# Side-chain edits in a minibinder against a DUF2187 protein

A phenylalanine on a β-strand sat at the centre of the modelled site on the target, a DUF2187 domain-containing protein from Bacillaceae. Valines and glutamates preceded it along the chain, placing hydrophobic surface right beside negative charge.

Target sequence: MNELGIAKFKANVQVGDIIRVGTTEIGYNDEKLSYHGEVIAIRDKDFILRESVVEFTISYKSVYWHCAE

Starting minibinder, 88 residues: MSFIEQVRSILENSARKSPRLAYEIEIDPETGIIDLTLYIAKDDDDYYYYGNYENYNTIEMRFRYATAKERTLVLIMLRITLRRVKPQ

A model of the two together, with the target as the first chain:
């Protein structure tokens, strides 16, 4: 996301929200990595999603898509 | 095999089978926390060499493993995540 997208994310997404996130980071076979989880932290340059026992740290700059579940 | 040995074995086996995969792990048994970073080379011809981190996608993860249920879920989630980032 650009700076406007990041500001919009921070304004509309709250800790406790369950979201899906698509990132530009590429896994094996050129598939883009995506995440599904609860937002547990919203920080300056990244946020944290919890899925089960794992907490993923995701940079806003890598996000190209997100939605509420 | 201990839980910690199982985690390390899963990672070592995955890295051995996938030249594009590297990892860094820190385990704190006092707090029951694992910090794991996966590095996935962006190209089949790019694999981990010392000092070439800009050629990698990264996945940063933290696991809690204090209970038997948590330890079981860690092993499951670790295998799922590794399957998503390495060759079939």

All structures and binding effects described here were predicted, and none was measured.

In the starting model, binder strand 3 paired with the target through backbone hydrogen bonds from E60, R62 and R64 to target T57, E55 and V53, respectively. The alternating binder side chains I59, M61 and F63 covered target L33, F56, V54 and V53. Binder helix 2 lay alongside, running from target V53 to S34, and binder loops touched target Y28. Every edit below was made in the binder, on the running best of the time.

1. With M61H and F63M, predicted binding was weaker than for the starting design. These strand 3 residues had covered target V53, V54 and F56, and the variant could not be placed with confidence. A polar histidine may have suited that hydrophobic patch poorly, although the loss of the phenylalanine ring could also have mattered.

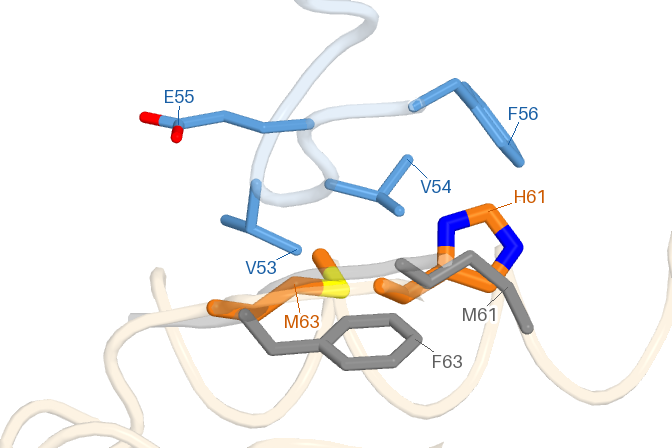
M61H and F63M laid onto the earlier pose beside target V53 to F56, with old side chains gray, new ones orange and target residues blue. Dashes in these pictures mark polar contacts in a single prediction; the discussion ignores those that don't recur across predictions.

2. E60A left the modelled interaction about as strong as before, and the starting design remained the running best. Alanine kept the backbone hydrogen bond to target T57, suggesting that the glutamate side chain had contributed little. Elsewhere, binder T58 gained a backbone hydrogen bond to target E25, while binder F63 and V74 came away from target V53.

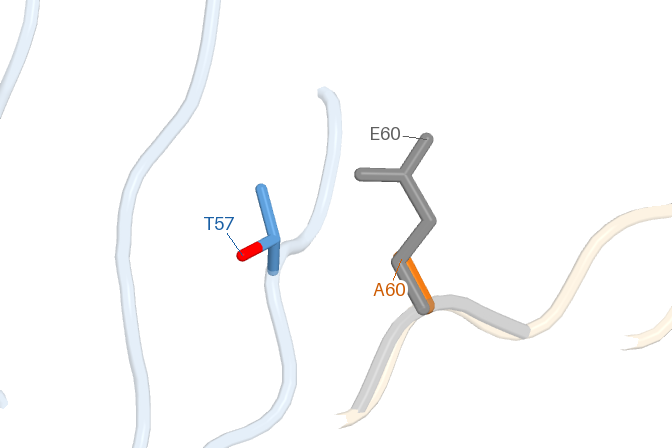
E60A beside target T57.

3. The variant carrying R62P and F63E was predicted to bind far more weakly. Binder R62 had paired its backbone with target E55, and F63 had rested against target V53 and V54. No reliable pose emerged, and either edit could have been responsible: proline lacks the amide hydrogen used in strand pairing, and glutamate would bring a charge against the valines.

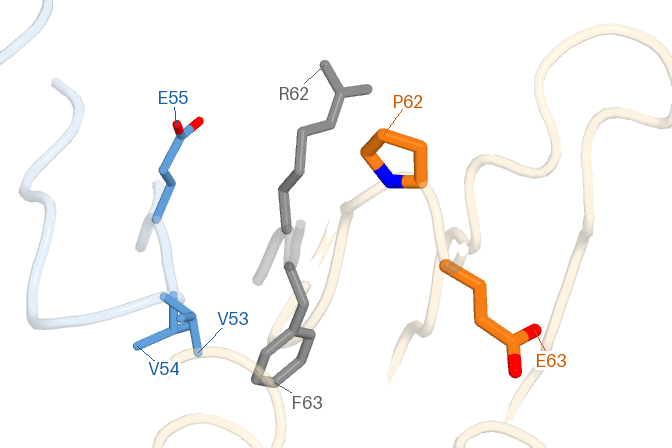
R62P and F63E laid onto the earlier pose, with target V53, V54 and E55.

4. R62E with V74L underperformed heavily in silico. Binder R62 had been paired with target E55, and V74 in helix 2 had touched target V53, but the new arrangement was uncertain. Repulsion between neighbouring glutamates and crowding by the longer leucine were both plausible causes.

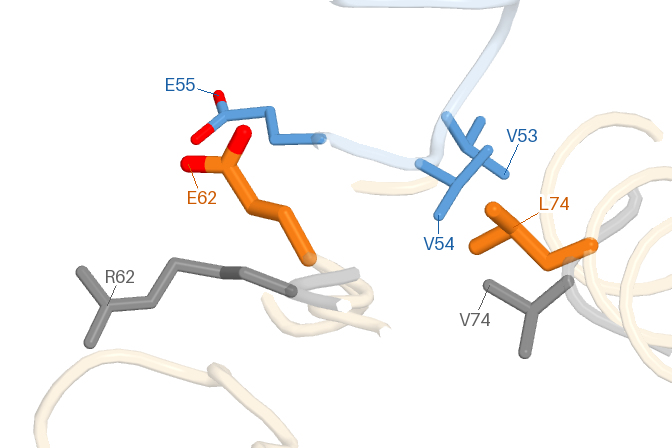
R62E and V74L superimposed on the earlier pose near target V53, V54 and E55.

5. E60L made no appreciable difference to predicted binding and was not carried forward. Leucine preserved the backbone bond to target T57 and also leaned against that threonine. Together with the alanine variant, this suggested that position 60 worked mainly through its main chain.

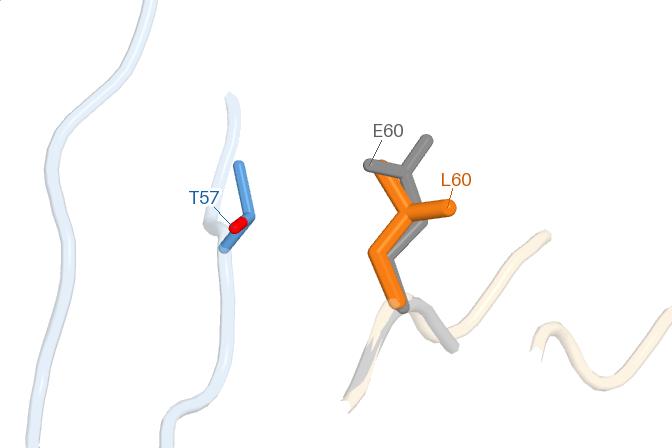
E60L next to target T57.

6. After F63K and R64K, the modelled interaction got much weaker. Binder F63 had covered target V53 and V54, while R64 had supplied a backbone bond to V53 and a salt bridge to target E55. The variant had no dependable pose. Since R64K conserved the charge, lysine in the hydrophobic position 63 seemed the likelier problem, though the edits were not separated.

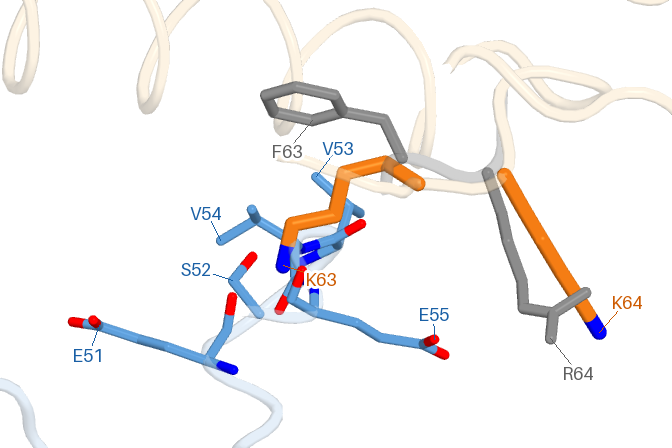
F63K and R64K laid onto the earlier pose along target E51 to E55.

7. E60H and M61A made predicted binding far stronger, and this variant became the running best. Histidine retained the backbone bond to target T57. Methionine had reached target V54 and F56, whereas alanine touched only F56. Binder T58 gained a backbone bond to target E25, and binder R64 and M77 settled against target E55 and V53, respectively, although F63 left V53. A smaller residue at 61 may have let the strands seat better. The earlier tolerance at 60 supported that reading without excluding a role for histidine.

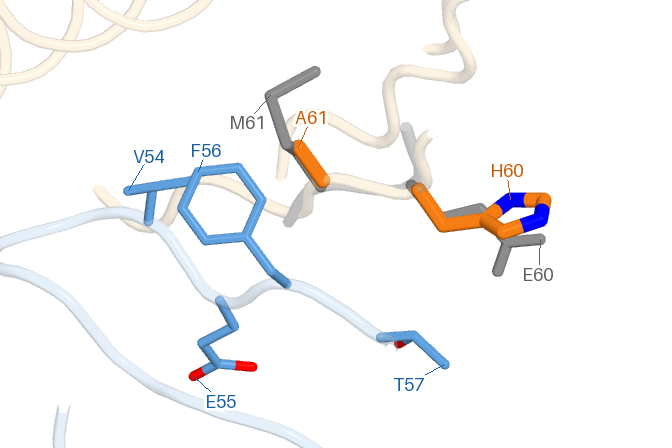
M61A and E60H opposite target V54 to T57.

8. Combining A61L with V74R gave a variant predicted to bind much more weakly than the new running best. Binder A61 had touched target F56 and V74 had touched target V53, but their replacements could not be positioned reliably. Leucine may have overfilled the space beside F56, while arginine brought bulk and charge to a hydrophobic contact.

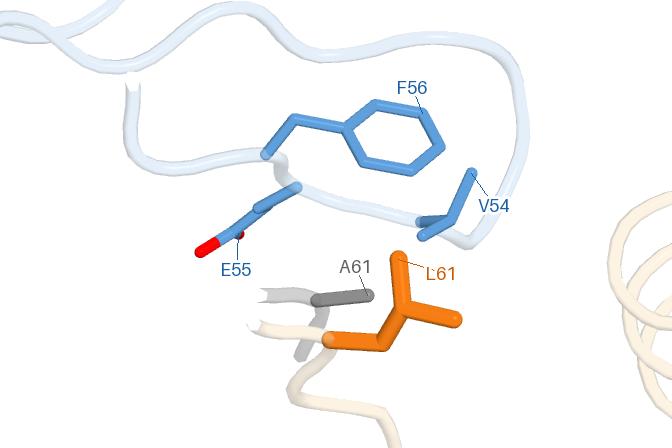
A61L laid onto the earlier pose, facing target V54, E55 and F56.

9. V85W weakened the modelled interaction. The valine, in helix 2, had made no consistent contact with the target, whereas tryptophan reached target G27 and L33. At the same time, binder T58 lost its bond to target E25 and binder I59 parted from L33. The large ring seemed to win its contacts by disturbing the nearby strand.

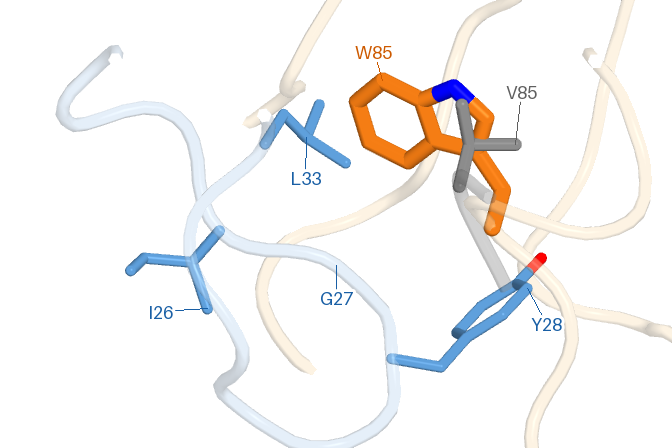
V85W among target I26, G27, Y28 and L33.

10. A41D together with A61M underperformed the running best in silico. Position 41, in strand 2, had no steady target contact in either form. Methionine again reached target V54 as well as F56, and the binder's C-terminal end gained hydrogen bonds to target Y28 and N29. However, binder N57 lost its packing against target I26, T58 its bond to E25, and R20 its contact with Y28. This fitted a preference for a small residue at 61, though aspartate might also have affected the binder's fold.

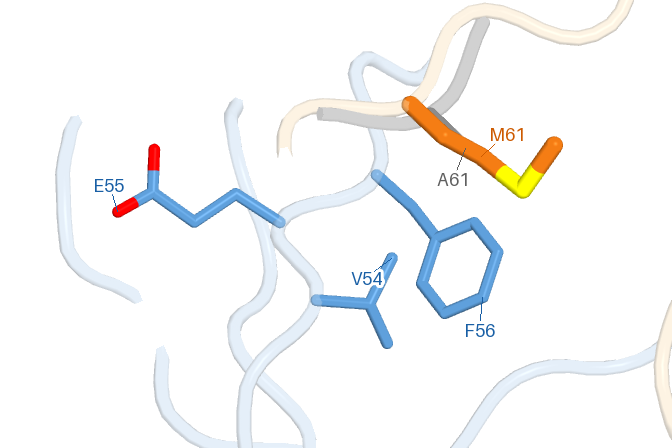
A61M beside target V54, E55 and F56.

11. Predicted binding was far weaker with A61L and P87S. Like methionine, leucine spanned target V54 and F56, and again binder N57 lost its packing against target I26 and T58 its bond to E25. In the terminal loop, serine gave up the contact proline had made with target Y28. Bulk at 61 may have lifted the start of strand 3, with the loop edit possibly adding to the cost.

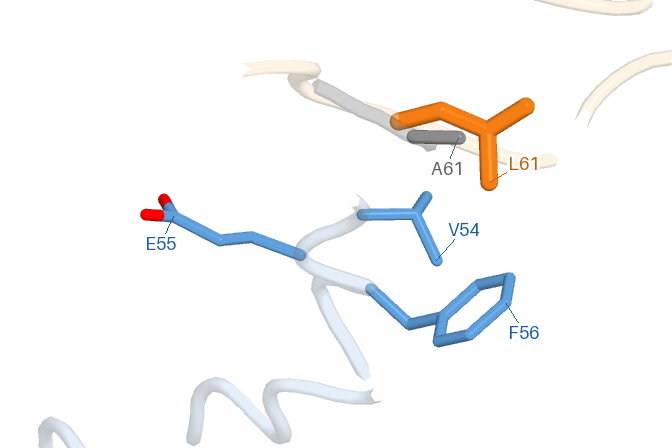
A61L against target V54, E55 and F56.

12. R64K and M77Q made the modelled interaction much weaker. Lysine kept the backbone bond to target V53 and the salt bridge to E55, but lacked arginine's packing against E55. In helix 2, methionine had lain across target E51 to V54, whereas glutamine touched only S52 and V53. Lost packing at either position could have explained the result.

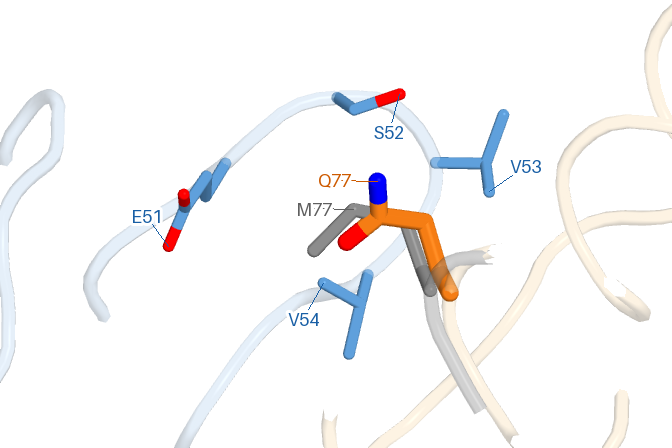
M77Q alongside target E51 to V54.

13. The D43I and I59W variant underperformed by a wide margin in silico. Binder D43 lay in a loop without steady target contact, while I59 had fitted against target L33 and F56. Tryptophan was plausibly too large for that space, but there was no trustworthy pose to show it, and an effect of the loop edit remained possible.

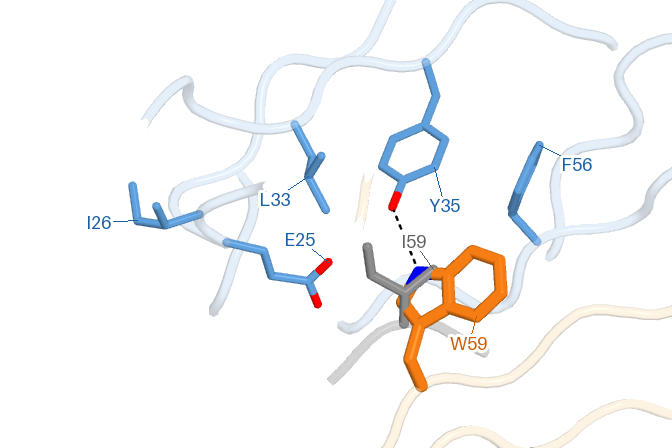
I59W with target E25, I26, L33, Y35 and F56.

14. With I59V and K86A, the design was predicted to bind more tightly and became the running best. Valine stayed on target F56 but no longer reached L33. Loop position 86 went from no steady contact to grazing target Y28, while binder R20 left that tyrosine. These contacts did not explain the gain, although a smaller β-branched residue at 59 may have eased the fit of the strand.

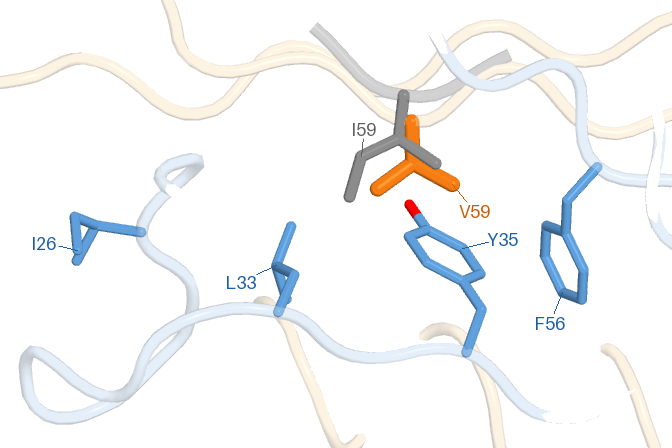
I59V near target I26, L33, Y35 and F56.

15. T81K and R83V, both in helix 2, sharply weakened predicted binding. Lysine kept threonine's contact with target F56, and added a salt bridge to target E51 and a hydrogen bond to the S34 backbone. Valine lost arginine's faint contact with target Y28, and binder T58, V74 and M77 lost contacts with target E25, V53 and S52, respectively. Accommodating a long, charged side chain beside F56 may have cost more than its new bonds returned.

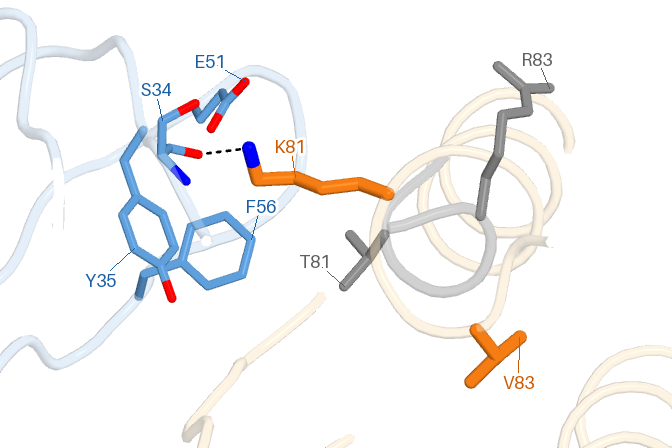
T81K and R83V with target S34, Y35, E51 and F56.

16. The modelled interaction got far weaker with R62K and E70K. Position 62 kept its backbone bond to target E55, position 70 in helix 2 still touched target V53, and binder R20 and V85 even gained contacts with target Y28. The contacts offered no explanation, though reversing the charge at 70 could have upset interactions within the binder.

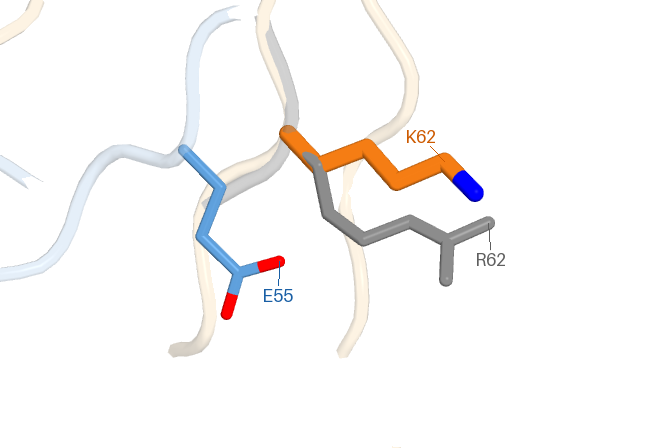
R62K opposite target E55.

17. I80R outperformed the running best in silico and replaced it. Isoleucine at this helix 2 position had made no lasting target contact, whereas arginine formed a salt bridge with target E51. Binder T81 meanwhile eased away from target F56. As the only edit, I80R could be credited with the gain, probably because its long side chain reached the carboxylate from the rim of the interface.

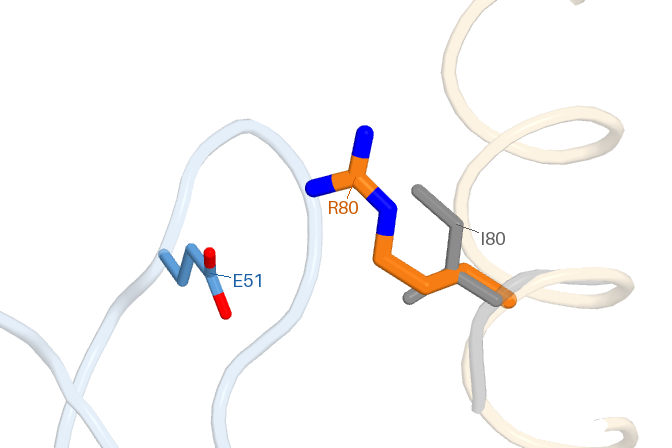
I80R and target E51.

18. L73Y with P87F was predicted to bind more weakly. Tyrosine in helix 2 still touched target V53, and phenylalanine in the loop still touched target Y28. Binder V85 gained contact with target L33, but binder R84 lost its hydrogen bonds to the backbones of target Y28 and S34. One or both larger rings may have displaced the end of the helix.

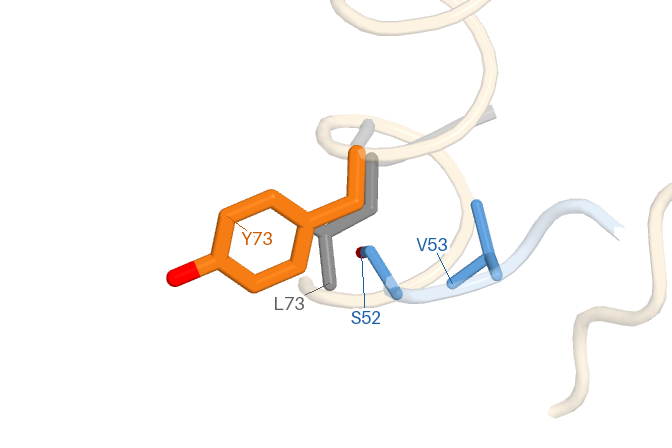
L73Y beside target S52 and V53.

19. Predicted binding was weaker after N57Q and T81I. On strand 3, glutamine kept the contact with target E25 and the hydrogen bond to the I26 backbone, but lost asparagine's packing against I26. Isoleucine pressed on target F56, which threonine had only grazed, and binder V85 reached target L33. Binder T58 lost its bond to target E25, and R64 and M77 their packing against target E55 and V53, suggesting that added bulk had shifted the interface.

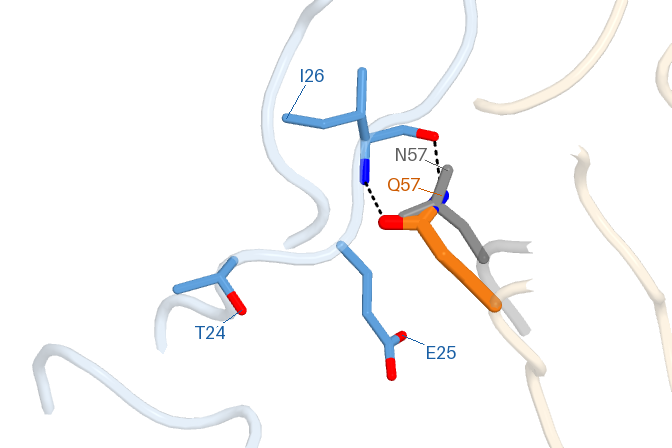
N57Q next to target T24, E25 and I26.

The best design overall was variant 17, which carried I59V, E60H, M61A, I80R and K86A and was predicted to bind far more tightly than the start.

Final sequence: MSFIEQVRSILENSARKSPRLAYEIEIDPETGIIDLTLYIAKDDDDYYYYGNYENYNTVHARFRYATAKERTLVLIMLRRTLRRVAPQ

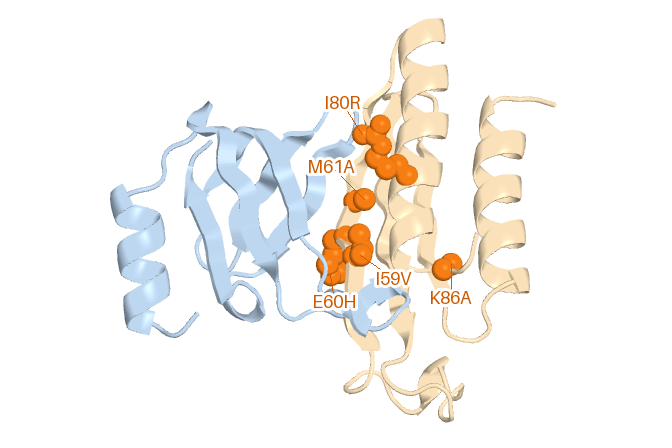
The whole final complex, with the target pale blue, the binder pale orange and side chains that differ from the start as orange spheres.

Against this target, the predictions favored a binder strand paired closely with target V53, E55 and T57 through the backbones of positions 64, 62 and 60, and extended by bonds from binder N57 and T58 to target I26 and E25. Position 60 accepted varied side chains. Facing target F56, the best designs had small hydrophobic residues, valine at 59 and alanine at 61, followed by phenylalanine at 63 against target V54. They kept arginine at 62 and 64, the latter both packing against target E55 and pairing with its charge. Most of these preferences came from paired edits and remained inferences.

On the helix, the predictions favored methionine at 77 across target E51 to V54, aliphatic residues at 73 and 74 against V53, and arginine at 80 to meet E51. The best design also retained E70, a modest threonine at 81, R84 bonded to target Y28 and S34, and P87 against Y28. The changes to avoid were bulk at 59, 61 or 85, proline in the paired strand, an acid opposite target E55, and new charges against the target's valines or F56. Added contacts tended not to improve predicted binding when the start of strand 3 loosened to make room for them.